# Shaping a minibinder against a T9SS sorting domain

The target was a T9SS type A sorting domain-containing protein from a Marinimicrobia bacterium.

Target sequence: MSDVDCHGQETRHDTIVVKSFPNKILKVMSNPLNPKTRLELFLDGNHQVSLDVFDLLGRWSSSIIKVPLPSGKHIVPFNSKTLPSGLYFLVLKLDGQIAVTEKITLLK

The starting binder had 73 residues: MIRRIKIEGVTFELELTPNEIKLRLLKRENPNKSERYLRRLARRLIDEVEKITSDQETIFLIVIMFREIMLRQ

This is the structural model for those sequences.
């Protein structure tokens, strides 16, 4: 019903829901890292996986992987050489849905 | 718990339960998607959410959800 505005944008509802999980899916082997670590993913099924790095204001910084992966354990090397020292978040998405966030500290 | 957060002509409804975070865009007057604009709104969003929770991971997750919604519009 609220769809009229001469100079403002009409805004529709959009919703994101994130369900809390115990973090059994993503393990960061070295935190803080300098500048490398291994990431371990533990998948309960086949998923389209994306793992990305964000700064504290939610700005995307880099992609670590974006691939389909089968059930099981996966080892993903991560090298933060191109990122400034500081605090970041890893965000794991499974099938387009945020599954895990993990705060990491990058040392140089 | 449910709160409405209004920032510069953007209104969100935030629902926090022990197992779930739900963020819903209710109104948006400014269609700007520039990083400068989104960063400014993200800082204000953080200020508002810090009145509700001190959990940094929850605050960050809400910021990511906010950005995804704003960029989809």
């Amino acid at each position: 019903m609220s769809d009229v505005d001469c100079h403002g944008q009409e805004t529709r509802h959009d919703t994101i829901v994130v369900k809390s999980f115990p973090n059994k899916i993503l393990k960061v082997m070295s935190n803080p890292l300098n500048p490398k670590t291994r990431l371990e993913l533990f998948l309960d099924g086949n998923h389209q996986v994306s793992l990305d790095v964000f700064d504290l204001l939610g700005r995307w910084s880099s992609s670590i992987i974006k691939v389909p992966l089968p059930s099981g354990k996966h080892i993903v090397p991560f090298n933060s050489k191109t990122l400034p020292s500081g605090l970041y978040f890893l965000v794991l998405k499974l099938d387009g849905q945020i599954a895990v966030t993990e705060k990491i500290t990058l040392l140089k | 718990m449910i709160r409405r957060i209004k920032i510069e002509g953007v209104t969100f409804e935030l629902e926090l339960t022990p197992n779930e975070i739900k963020l819903r865009l209710l109104k948006r007057e400014n269609p700007n998607k520039s990083e400068r604009y989104l960063r400014r709104l993200a800082r204000r969003l953080i200020d508002e959410v810090e009145k509700i929770t001190s959990d940094q991971e929850t605050i960050f997750l809400i910021v990511i959800m906010f950005r995804e919604i704003m960029l989809r519009q």

The site had two parts. The binder's third strand paired with the target's backbone from D14 to S20, while its helices covered a largely hydrophobic face around target F54, V91 and I98, and the loop carrying L57, G58 and R59.

All structures and outcomes here were computed, and none was tested in the lab. Each step edited the binder's current lead, initially the starting design.

## The second helix and the paired strand

The I64S variant was predicted to bind less tightly than the current lead. On the second helix, I64 had rested against target F54 and G58, whereas serine only grazed V91 and I98. A small polar side chain probably left this hydrophobic patch underfilled.

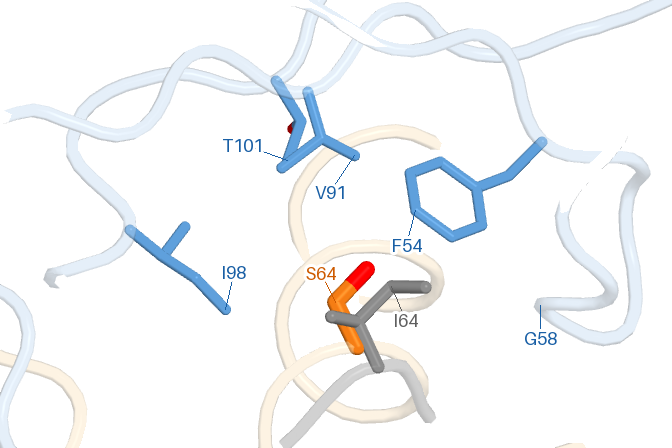
I64S near target F54, G58, V91 and I98, with the old side chain gray, the new one orange and target residues blue. Here and below, any dashes link polar atoms that lie close in one sampled model; a bond that most other predictions lack is treated as absent in the text.

The I21W edit spared predicted affinity. Tryptophan kept this strand position's backbone hydrogen bond with target V18 and added packing against V18, K19 and S20, while binder R24 lost touch with T15. The extra bulk brought no clear gain, so I21 stayed.

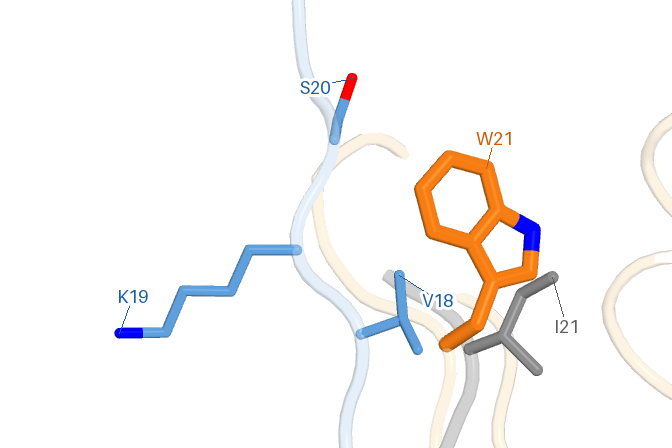
I21W beside target V18, K19 and S20.

## The helices around target D14 and R59

Modelled binding under E35F and R72V together was severely impaired. On the first helix, phenylalanine still lay against target R59, but without glutamate's complementary charge. On the second, valine gave up arginine's salt bridge with D14 and packing on I16, touching H13 instead. Either edit, or both, could have been responsible.

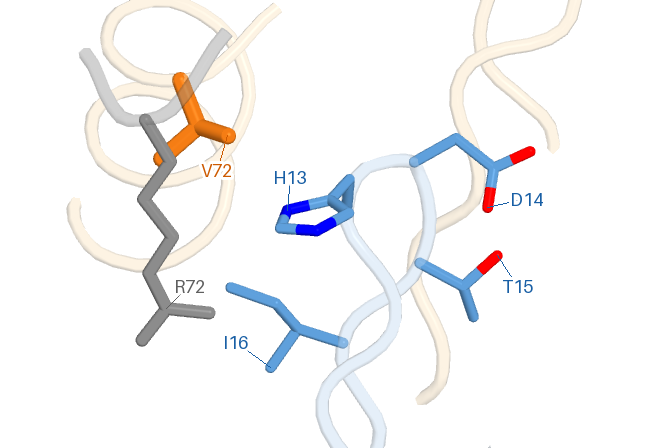
R72V with target H13, D14, T15 and I16.

R72I alone matched the current lead in the predictions and was not kept. Isoleucine also traded the D14 salt bridge and I16 contact for H13, while binder Q73 settled against D14. The bridge therefore looked dispensable, casting suspicion on E35F in the previous step, although valine was never tried alone.

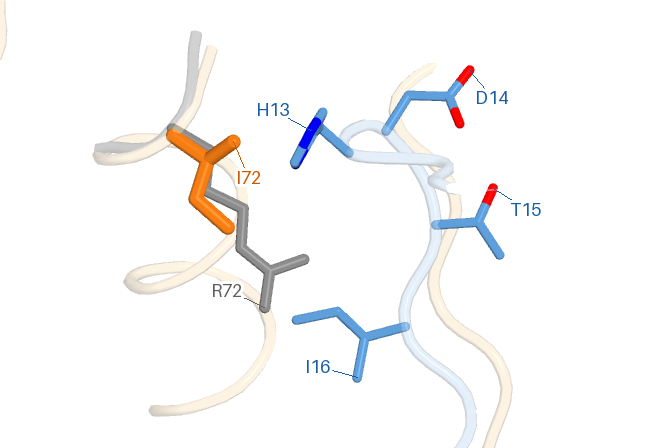
R72I with target H13, D14, T15 and I16.

The R67L variant was expected to bind about as well as the current lead. From the second helix, arginine had hydrogen-bonded to the backbone of target L57 and G58. Leucine merely leaned on G58, and binder E35, R39 and V63 lost their loop contacts too. Those losses did not explain the even result, and R67 remained.

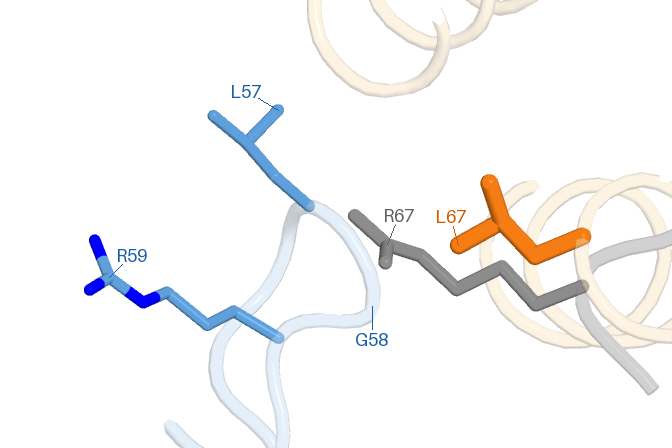
R67L by target L57, G58 and R59.

## The second helix at target I98 and T101

The L61V edit left computed affinity about the same and was set aside. Leucine had sat against target I98 and T101. The shorter valine met V18 instead, apparently exchanging one hydrophobic contact for another.

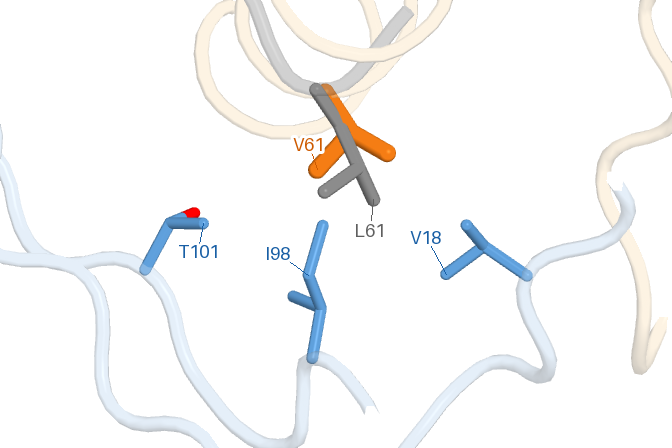
L61V among target V18, I98 and T101.

Predicted binding under L61F was impaired. Phenylalanine kept target I98 and T101 and added V18 and V100, while binder R67 lost its hydrogen bond to L57. Since valine was tolerated, the ring may have been too bulky for the helix to sit comfortably.

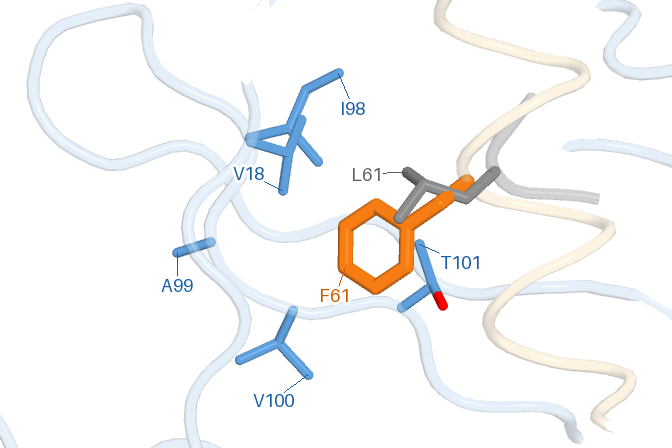
L61F among target V18, I98, V100 and T101.

## Along the strand pairing

L26F fell short of the current lead in the model. On the binder's strand, leucine had only brushed target T11. Phenylalanine packed against E10 and H13, and binder K27 gained a backbone hydrogen bond with R12. These added contacts offered no explanation for the decline.

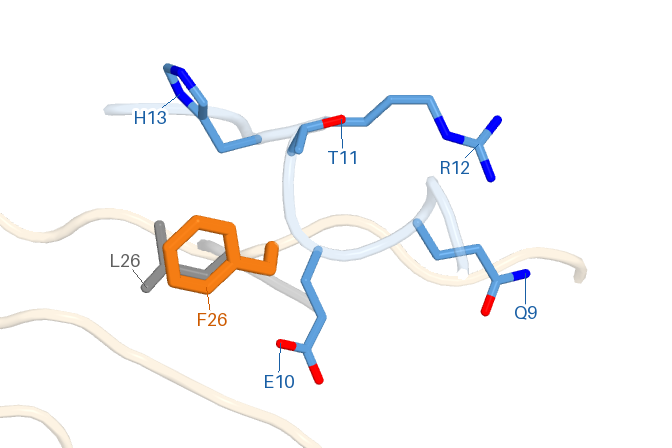
L26F near target E10, T11 and H13, with the old binder laid onto the new pose.

The L25Q variant was predicted to bind as well as the current lead and was not adopted. Glutamine kept leucine's backbone hydrogen bond with target D14, a link that does not directly involve the side chain. Elsewhere, binder R39 gained a salt bridge with D55.

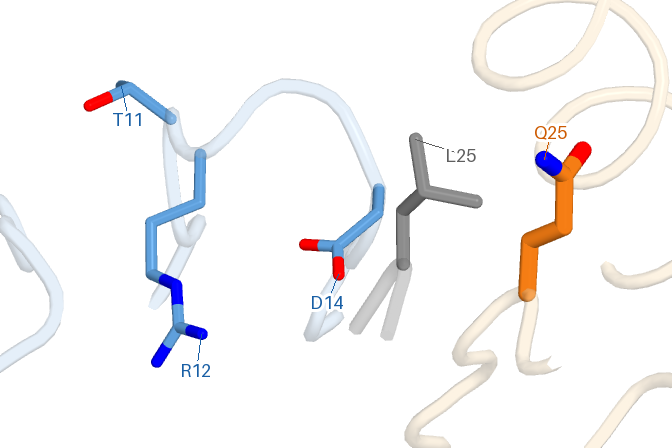
L25Q near target T11, R12 and D14.

The paired edits E20T and I59A spared predicted affinity, and neither was retained. On the strand, glutamate had lain against target V17, which threonine scarcely reached. Position 59, on the second helix, had no lasting target contact as either residue. Both side chains seemed peripheral.

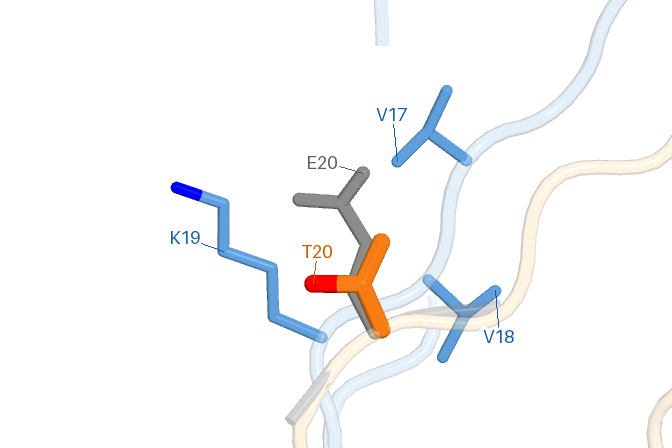
E20T near target V17, V18 and K19.

Modelled binding under K22F was severely impaired. Lysine had stretched from the binder's strand across target T15 and V17, but with phenylalanine the model could not place the binder with confidence. A rigid ring may fit poorly where a flexible chain had lain, though no reliable contacts remained to confirm this.

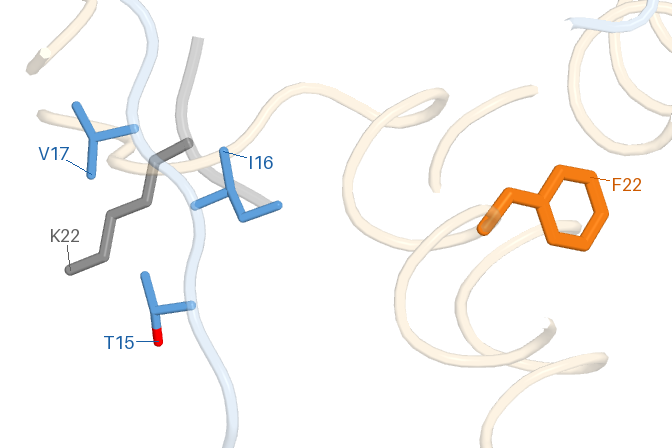
K22F by target T15, I16 and V17, with the variant laid onto the earlier design's pose.

## Where the strand and helices met the target

M65I outperformed the current lead in the predictions and replaced it. On the second helix, isoleucine packed against target I16 and V18 just as methionine had, while binder I64 lost contact with G58. The contacts did not account for the gain, but a stiffer, branched side chain may have fitted these hydrophobic residues more snugly.

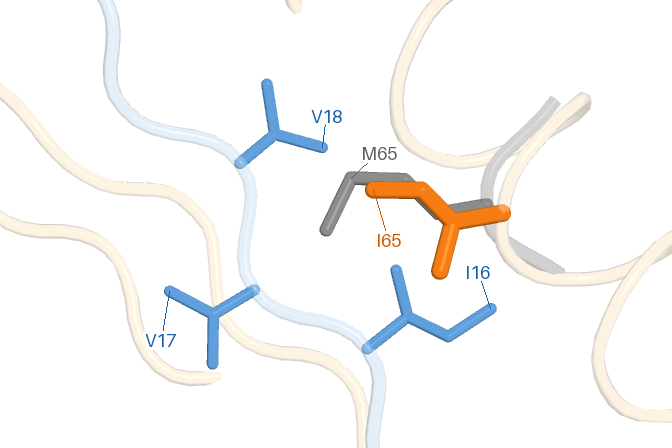
M65I against target I16, V17 and V18.

The variant with I21L and R43V was expected to bind far less tightly than the current lead. The binder shifted to a different pose, in which strand position 21 lost its backbone bond with target V18. On the first helix, R43 had packed against L57, whereas valine hardly reached L56. The edits could not be separated, and tryptophan had shown that position 21 did not strictly need isoleucine.

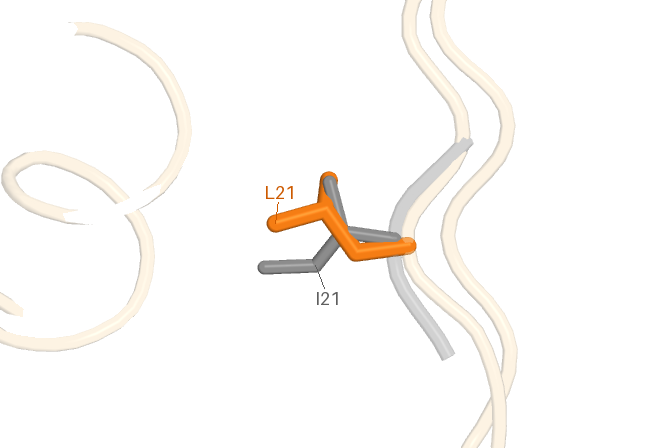
I21L with the old binder laid onto the new pose and no target residue close enough to draw.

## The first helix and the target loop

The R39E edit boosted predicted affinity and joined M65I in the current lead. Arginine had formed a salt bridge with target D55, but also sat near the positive R59. Glutamate kept the packing on L57 and bridged to R59 instead. Turning repulsion into attraction probably outweighed losing the D55 bridge and binder A42's contact with L57.

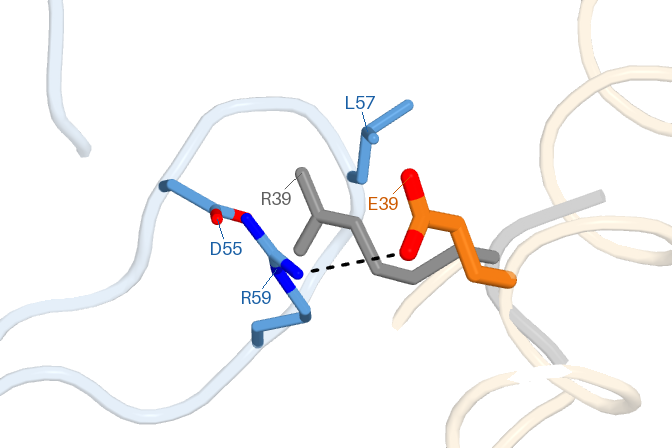
R39E with target D55, L57 and R59.

## Along the second helix to its tip

Computed binding under E57V and I64Y together was improved, and both entered the current lead. Valine packed on target T101, giving up glutamate's hydrogen bond there and its contact with F89. Position 64, by then packing only on I98, reached F54 as well with tyrosine and hydrogen-bonded to K93. A ring with a polar tip plausibly suited a hydrophobic patch bordered by lysine, but neither edit could be credited alone.

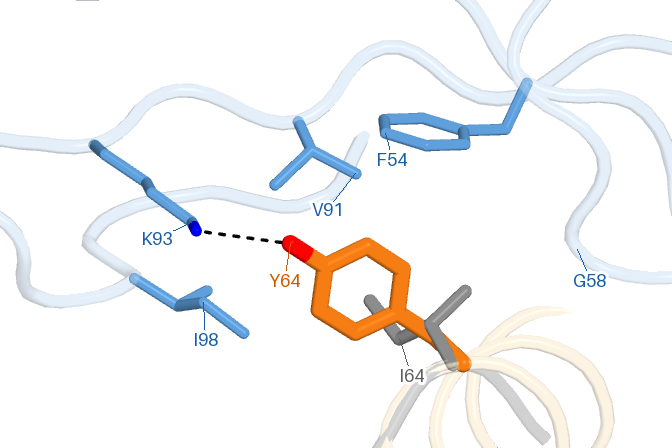
I64Y among target F54, V91, K93 and I98.

Q73N ran level with the current lead in the model and was left out. At the binder's C-terminus, glutamine had hydrogen-bonded to target D14. The shorter asparagine bonded to the backbone of H13 instead, seemingly an even trade.

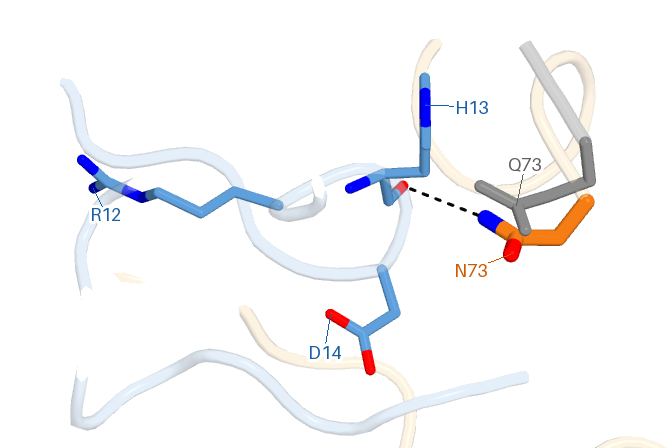
Q73N near target R12, H13 and D14.

## What this target wants

The best design carried R39E, E57V, I64Y and M65I. It was predicted to bind far better than the start, with a confidently modelled interface.

Final sequence: MIRRIKIEGVTFELELTPNEIKLRLLKRENPNKSERYLERLARRLIDEVEKITSDQVTIFLIVYIFREIMLRQ

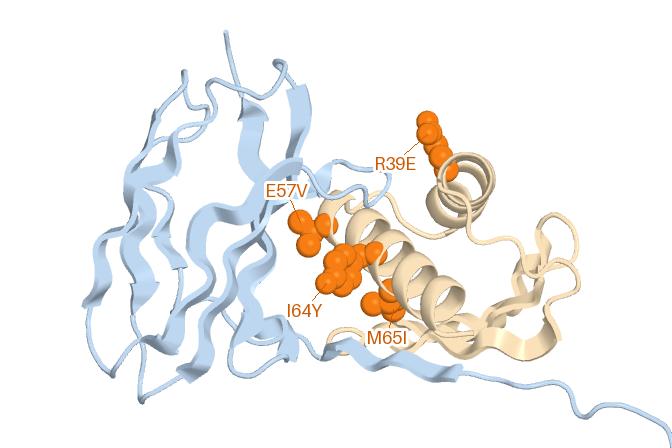
The final complex, with the target pale blue, the binder pale orange and side chains that differ from the start as orange spheres.

The predictions favored a binder strand paired through the backbone of positions 19, 21, 23 and 25 with target S20, V18, I16 and D14, with binder K22 lying across T15 and V17.

On the second helix, they favored well-fitted hydrophobic side chains: leucine or valine at 61, isoleucine at 65 against target I16, and tyrosine at 64 reaching F54, I98 and K93, together with valine at 57. Binder F60, never edited, spanned target F54, F89, V91 and T101. On the first helix, they favored glutamate at 39 facing target R59, with binder E35 and R43 left in place.

They disfavored serine at 64, phenylalanine at 22, 26 or 61, and the pairs E35F with R72V and I21L with R43V. The polar side-chain contacts at 67, 72 and 73 proved replaceable in the model, and extra contacts alone did not ensure better predicted binding.